Designing a minibinder against TsaE

The target was the tRNA threonylcarbamoyladenosine biosynthesis protein TsaE from unclassified candidate division Zixibacteria.

Target sequence: MKQLLATESFSSEETEAIASELAAVLKAGDVIALYGPLGSGKTTFVRGLAAGLGCVKGVRSPTFSLINEYPGPIPLYHIDFYRLEGEAEIEDLGWTEYLDSGGVTAIEWPEKVKKMLPSKRFEVYLSFYDENTRMVEIVALDNAGN

Starting binder sequence: MIKLVLDEEDLEFIKELRARIRPISKGKDVYVSVRAKKNPDNPDELIVIVDVYRADGGGRVGRRLTYPAKKNSEDLDNLLTAVRILIALVLKR

Predicted structure:
Amino acid sequence: MKQLLATESFSSEETEAIASELAAVLKAGDVIALYGPLGSGKTTFVRGLAAGLGCVKGVRSPTFSLINEYPGPIPLYHIDFYRLEGEAEIEDLGWTEYLDSGGVTAIEWPEKVKKMLPSKRFEVYLSFYDENTRMVEIVALDNAGN
Amino acid sequence: MIKLVLDEEDLEFIKELRARIRPISKGKDVYVSVRAKKNPDNPDELIVIVDVYRADGGGRVGRRLTYPAKKNSEDLDNLLTAVRILIALVLKR
């Protein structure tokens, strides 16, 4: 694994800008795992990814209510596991089908699916630095999960 | 490492990095500074330090990246991605 960046974000606009620039190097099949407490900016980061990929507004998946789909040249699939309990329940959802659907998959609360995450992925860690400041850390893992 | 002087291979990597940053920063209202030192804890690594500031003299603290690089193409690509992010953040403020 290799840390690409650890930096401060002083606004939601900056968090979106970080995500938008990361999106420039994303390809179909890439996975972004988003870590951090509630309110740390994970969903803001997803909006930045969508903007950077050139996606239009997201719509809820007609099949899976936990998934928002952002149509675009490379679609973005946003999955939020916050409300789900246990890996067995999550495995029954069939969410991994999106990994082969030609888009980028952004996952909130990836701790709940750790064993199902692809080895090659980006990990984004969002944390509070103070009331108005977040820390954003981006890590790239290769095919061996390194 | 008691003697942590940059060698020719280190200097060539920094030269290449600066050359790759030049088109990214060209025409933008930023200054980009690239410095490096040997990593005393891992002799295969170069600690790269990039500072990005607004060129208009805004007076505020710039953005800094510190990156332990093994001087391969993957590290070069990662550094360039990080530099693009820092430039975007500096220009947004």
């Amino acid at each position: 694994m290799k840390q690409l960046l650890a930096t401060e974000s002083f606004s939601s606009e900056e968090t979106e800008a970080i995500a938008s620039e990361l999106a420039a190097v994303l390809k179909a099949g890439d996975v972004i795992a988003l870590y951090g407490p509630l309110g740390s900016g994970k969903t803001t980061f997803v909006r930045g990814l969508a903007a950077g990929l050139g996606c239009v507004k997201g719509v809820r998946s007609p099949t899976f209510s936990l998934i928002n789909e952002y149509p675009g040249p490379i679609p973005l699939y946003h999955i939020d596991f916050y409300r789900l309990e246990g890996e067995a329940e999550i495995e029954d959802l069939g969410w991994t089908e999106y990994l082969d659907s030609g888009g980028v998959t952004a996952i909130e609360w990836p701790e709940k699916v750790k064993k199902m995450l692809p080895s090659k992925r980006f990990e984004v860690y969002l944390s509070f630095y103070d009331e108005n400041t977040r820390m954003v850390e981006i890590v790239a893992l290769d095919n061996a999960g390194n | 490492m008691i003697k942590l002087v940059l060698d020719e291979e280190d200097l060539e990597f920094i030269k290449e990095l600066r050359a790759r940053i030049r088109p990214i920063s060209k025409g933008k209202d930023v200054y980009v500074s690239v410095r490096a030192k040997k990593n005393p804890d891992n002799p295969d690594e170069l600690i790269v330090i990039v500072d990005v500031y607004r060129a208009d003299g805004g007076g505020r603290v710039g953005r800094r990246l510190t990156y332990p690089a093994k001087k391969n193409s993957e590290d070069l690509d990662n550094l360039l991605t990080a530099v693009r992010i820092l430039i975007a953040l500096v220009l947004k403020r």

All structures and binding outcomes here were predicted by computation, and none was measured.

1. The edit L89→F was predicted to bind worse than the starting design, which remained the incumbent, or best design so far. In the binder's second helix, L89 had rested against the target's helical residues E14 and I18. With phenylalanine the complex could not be modelled reliably, so its new contacts were unknown. The rigid ring may have been too bulky for a space that suited leucine.

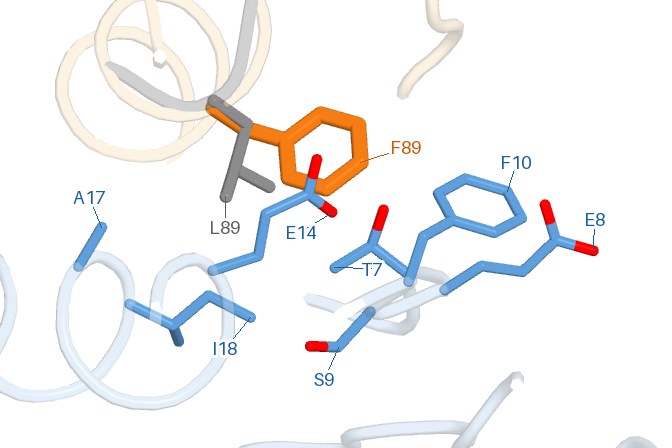
L89→F is overlaid on the incumbent's pose near target T7, E8, S9, F10, E14, A17 and I18, with the old side chain gray, the new one orange and target residues blue. Dashes in these pictures mark polar contacts in a single prediction; the text follows the consensus of the predictions, so the two can differ.

2. With R84→Y, also in the second helix, the modelled interface deteriorated. R84 had only grazed target E21, and the variant had no dependable binding pose. Replacing a flexible, positive side chain with a neutral ring may have removed a useful attraction to that glutamate.

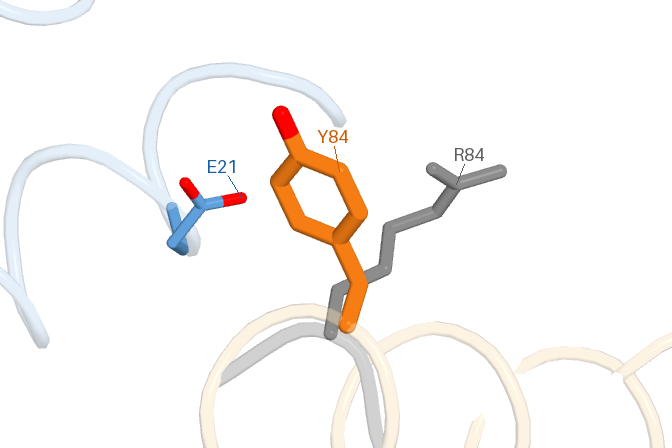
R84→Y is superimposed on the incumbent's pose beside target E21.

3. The edit L89→N gave a design predicted to bind worse. Leucine's contacts with target E14 and I18 gave way to an uncertain placement of the binder. Asparagine is polar and a poor partner for isoleucine. Together with the phenylalanine result, this suggested that the position needed both nonpolar character and the right shape.

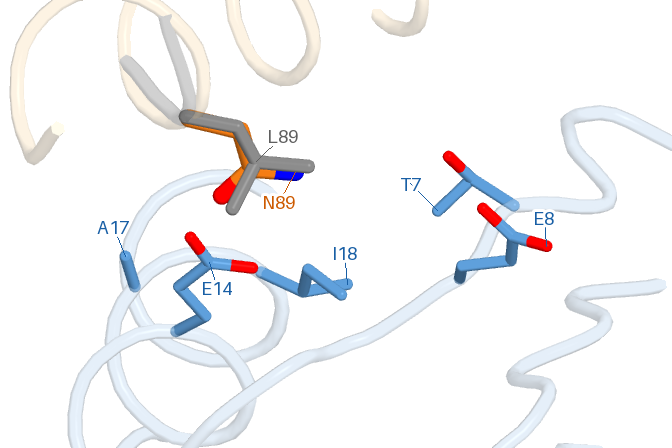
L89→N is laid over the incumbent's pose with target T7, E8, E14, A17 and I18.

4. When N78→S, I85→H and R93→K were combined, the modelled interface deteriorated. In the binder's second helix, N78 had touched target L4, and I85 had nestled against L5, I18 and E21. The terminal R93 had leaned on target F10 and formed a salt bridge with E14. No trustworthy pose emerged. A polar histidine among hydrophobic neighbours was a plausible liability, but the loss could not be assigned to one edit.

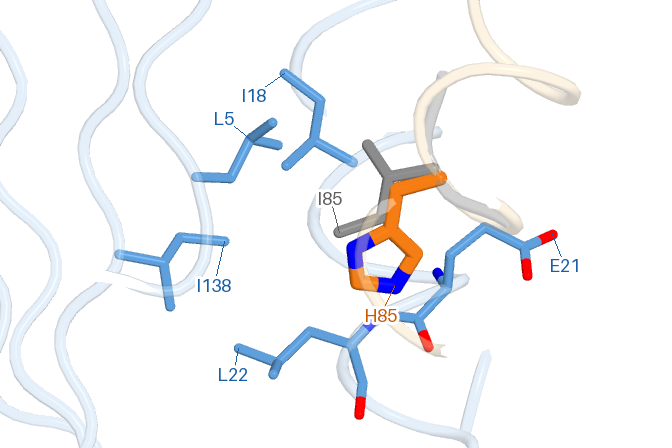
I85→H is overlaid on the incumbent's pose among target L5, I18, E21, L22 and I138.

5. After N78→G, predicted binding was about the same, and the incumbent stayed. Glycine only brushed target L4, against which asparagine had rested. Elsewhere, binder R63 lost contact with target F10, and binder K92 with target E13. Since removing the side chain made so little difference, asparagine had probably contributed little.

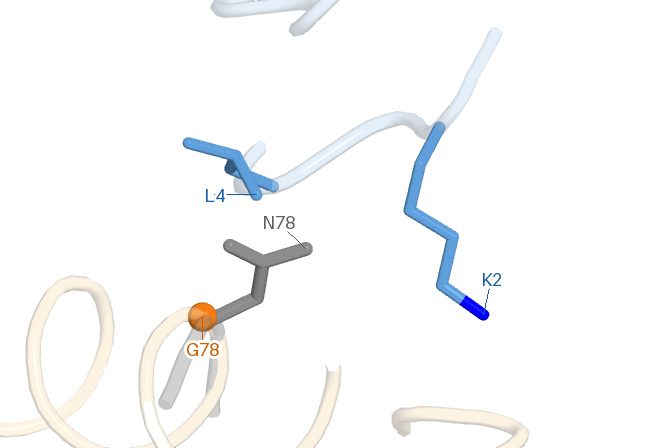
N78→G is shown with target K2 and L4.

6. The design carrying A88→N was predicted to bind worse. A88, in the second helix, had sat against target E21, whereas the variant could not be placed with confidence. Asparagine may have needed more room than was available between the binder and target helices.

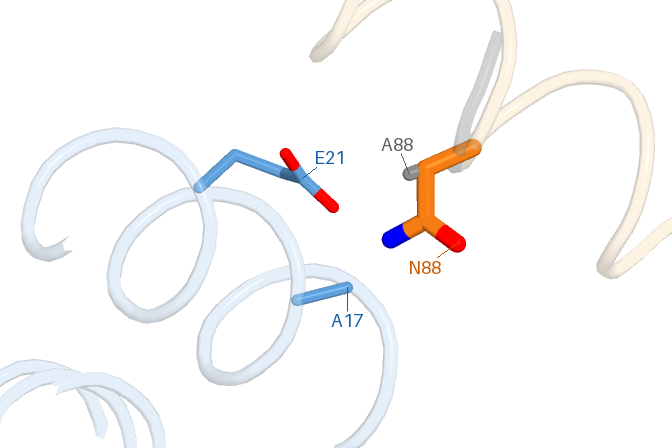
N88 and the original alanine show the A88→N edit beside target A17 and E21.

7. With K71→P the modelled interface improved, and this design became the incumbent. Neither residue at this loop position made persistent contact with the target. The differences appeared at R63, in the binder's third strand. It gained a hydrogen bond to the backbone of target A6, contact with T7 and a salt bridge with E8, while giving up the E8 backbone bond, the F10 contact and the E14 salt bridge. Proline restricts backbone motion, so it may have stiffened the loop and subtly repositioned the binder.

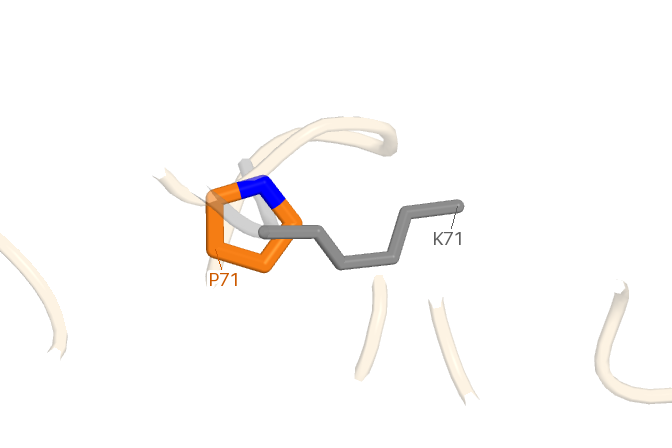
K71→P is shown with no target residue near enough to draw.

8. The edit A88→L made the modelled interface deteriorate sharply. In the new incumbent, alanine had lightly touched target A17 and E21; leucine left the pose unresolved. A polar and a nonpolar replacement had now both fared worse, pointing to size as the likely constraint. Light contact need not mean that there is room to grow.

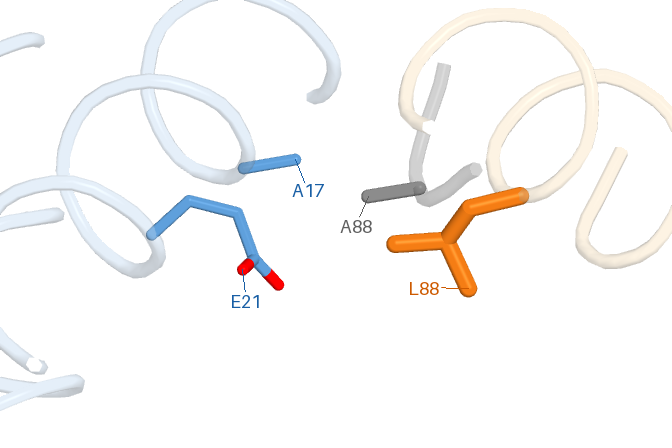
A88→L is shown alongside target A17 and E21.

9. Together, R84→A, I85→M and R93→K were predicted to bind far worse. In the incumbent, R84 had lain against target E21 in a salt bridge, and I85 had contacted L5, I18 and E21. R93 had touched target F10 and E14, paired with the charge of E14 and hydrogen bonded to the E8 backbone. The variant yielded no reliable pose. It removed a charge, reshaped a hydrophobic contact and shortened a basic side chain at once, so these effects could not be separated.

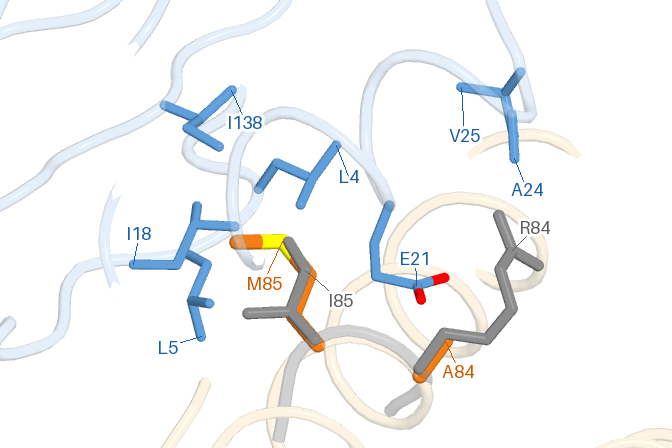
I85→M and R84→A are superimposed on the incumbent's pose near target L4, L5, I18, E21, A24, V25 and I138.

10. Under T81→V, A82→V and I85→V, the modelled interface deteriorated greatly. All lay in the second helix, where T81 had met target L4 and L22, A82 had met L5, and I85 had met L5, I18 and E21. The resulting arrangement was uncertain. Valine is nonpolar, but it adds bulk relative to alanine, has less reach than isoleucine and is not a strong helix former. Any of these properties might have mattered.

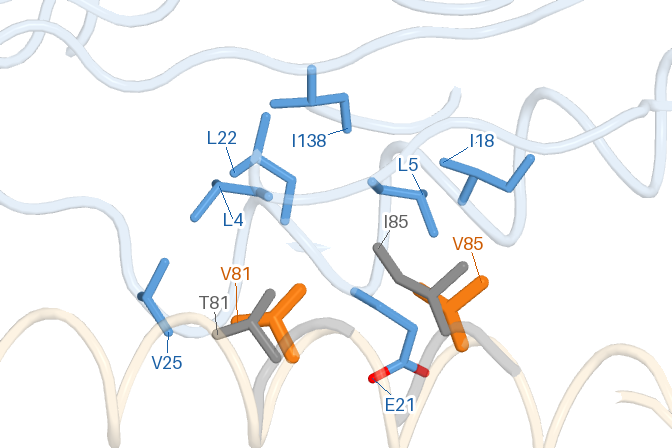
I85→V and T81→V are shown with target L4, L5, I18, E21, L22, V25 and I138.

11. On its own, R93→K was predicted to bind far worse. Arginine had engaged target F10, E14 and the E8 backbone, but lysine gave no credible pose. Positive charge alone was apparently insufficient: arginine's broad, flat tip can donate hydrogen bonds in several directions while lying against a ring. This edit might also have accounted for the losses in designs 4 and 9, leaving their other edits hard to judge.

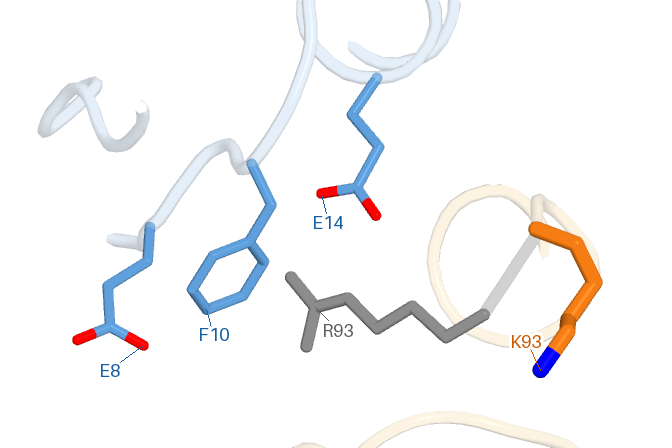
R93→K is shown near target E8, F10 and E14.

12. The edit N78→Y improved the modelled interface and joined P71 in a new incumbent. Where asparagine had touched only target L4, tyrosine reached K2, L4, F122 and A140 on the target's strands. Binder E74 also gained a salt bridge with target K2. The ring probably covered a largely nonpolar patch that asparagine had left underused, consistent with the small effect of glycine.

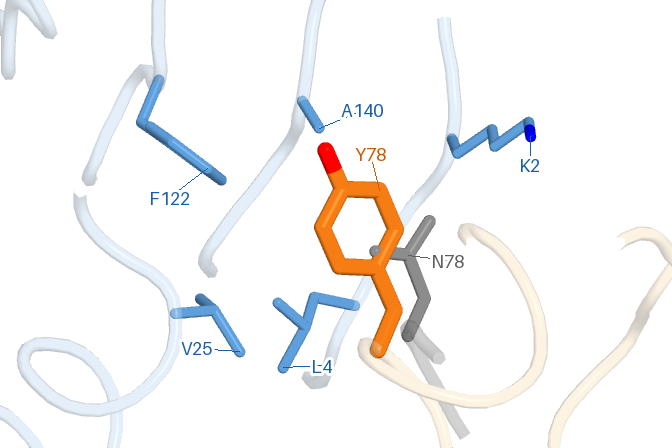
N78→Y is shown among target K2, L4, V25, F122 and A140.

13. With R93→L, the design was predicted to bind far worse. Leucine kept no steady hold on the target, losing arginine's contacts with F10, E14 and the E8 backbone. Binder R63 shifted away from target L5 and the A6 backbone, lost its close contact with the surface of T7, and took up bonds to the E8 backbone and E14. Binder Y67 settled against target L4, but these adjustments did not compensate. As with lysine, the result suggested a specific need for arginine's shape and hydrogen bonding.

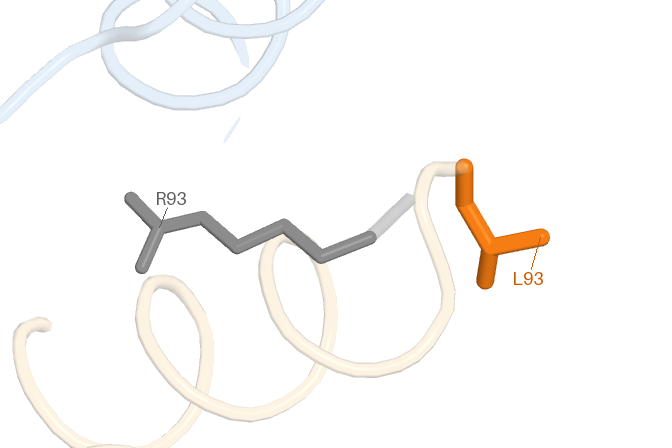
R93→L is shown with the old binder laid onto the new pose and no target residue within drawing range.

14. Following Y67→R, in the third strand, the modelled interface deteriorated markedly. Tyrosine had only skimmed target L4, while arginine formed a hydrogen bond to the Q3 backbone. Binder R63 again drew away from target L5, A6 and T7, moving toward the E8 backbone, F10 and E14. Tyrosine may have helped to seat the binder. Gaining a hydrogen bond did not guarantee a better interface overall.

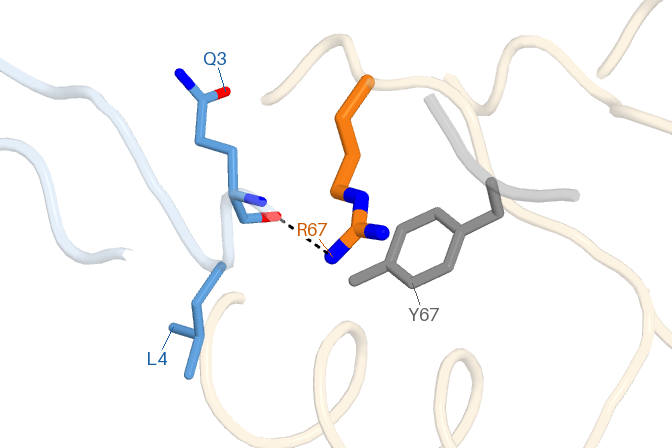
Y67→R is shown near target Q3 and L4, with the old binder superimposed on the new pose.

15. The edit T66→N left the modelled interface essentially unchanged and was not kept. Neither side chain at this third-strand position contacted the target consistently, which fitted the neutral result of exchanging small polar residues.

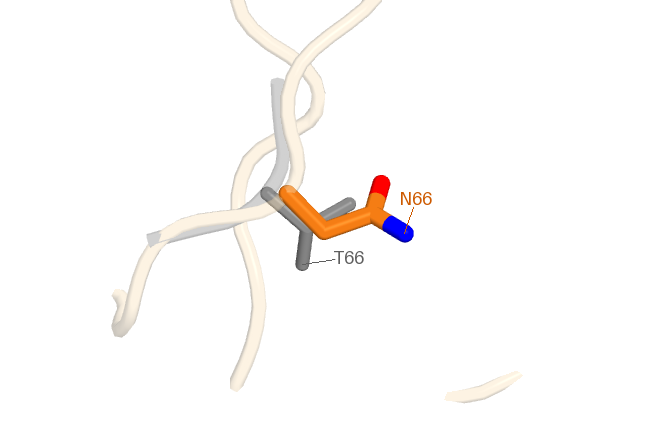
T66→N is shown without any target residue close enough to include.

16. Combining R18→E, R22→E and T66→N gave a design predicted to bind better, and it became the incumbent. None of these binder positions had lasting target contacts before or after, so the contacts did not explain the gain. Because T66→N alone had been neutral, the charge reversals in the first helix were plausible contributors, perhaps through the binder's fold or overall charge. Neither was tested separately.

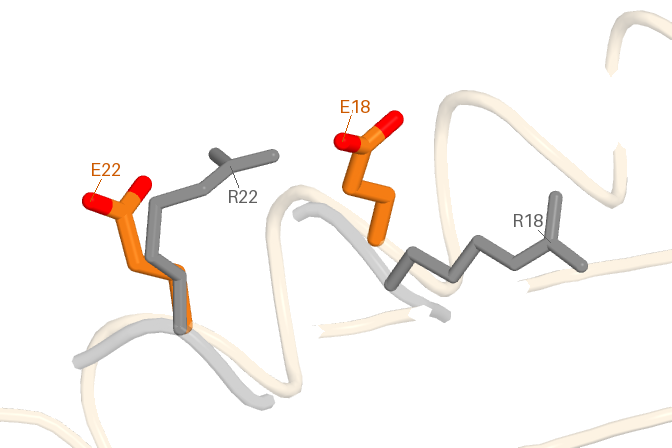
R18→E and R22→E are shown with no target residue near enough to appear.

Design 16 was the best overall, carrying R18→E, R22→E, T66→N, K71→P and N78→Y. It had a confidently modelled interface and was predicted to bind far better than the starting design.

Final binder sequence: MIKLVLDEEDLEFIKELEARIEPISKGKDVYVSVRAKKNPDNPDELIVIVDVYRADGGGRVGRRLNYPAKPNSEDLDYLLTAVRILIALVLKR

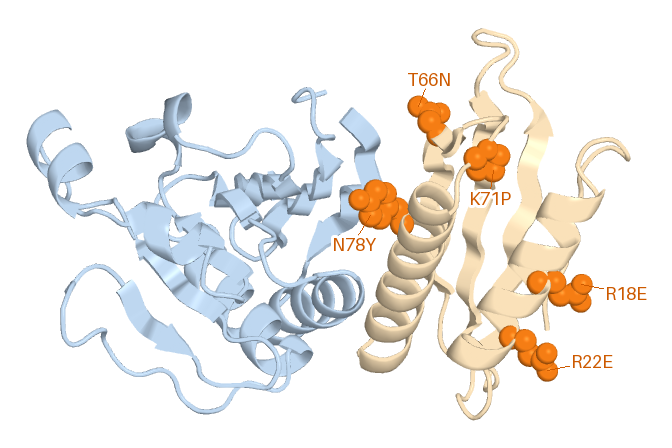
The whole final complex is shown with the target pale blue, the binder pale orange and side chains that differ from the start as orange spheres.

For this target, the predictions favored a closely fitted binder helix with an aromatic Y78 over target K2, L4, F122 and A140, and an aliphatic L89 against target E14 and I18. Between them, binder T81, A82 and I85 covered target L4, L5, I18 and E21, although their individual requirements were never isolated. Position 88 was best kept small.

Around this core, the models favored complementary charges: binder E74 with target K2 and K120, D75 with K2, R84 with E21, and especially R93 with E14, where arginine also engaged F10 and the E8 backbone. Binder K92 lay along target E13, E14 and A17, and R63 hydrogen bonded to T7 and the A6 backbone. Keeping binder Y67 and P71 was also favored, despite little or no direct contact, and the combined E18, E22 and N66 edits helped for unclear reasons. The predictions argued against enlarging A88, putting phenylalanine or asparagine at 89, tyrosine at 84 or arginine at 67, and replacing R93, even with lysine.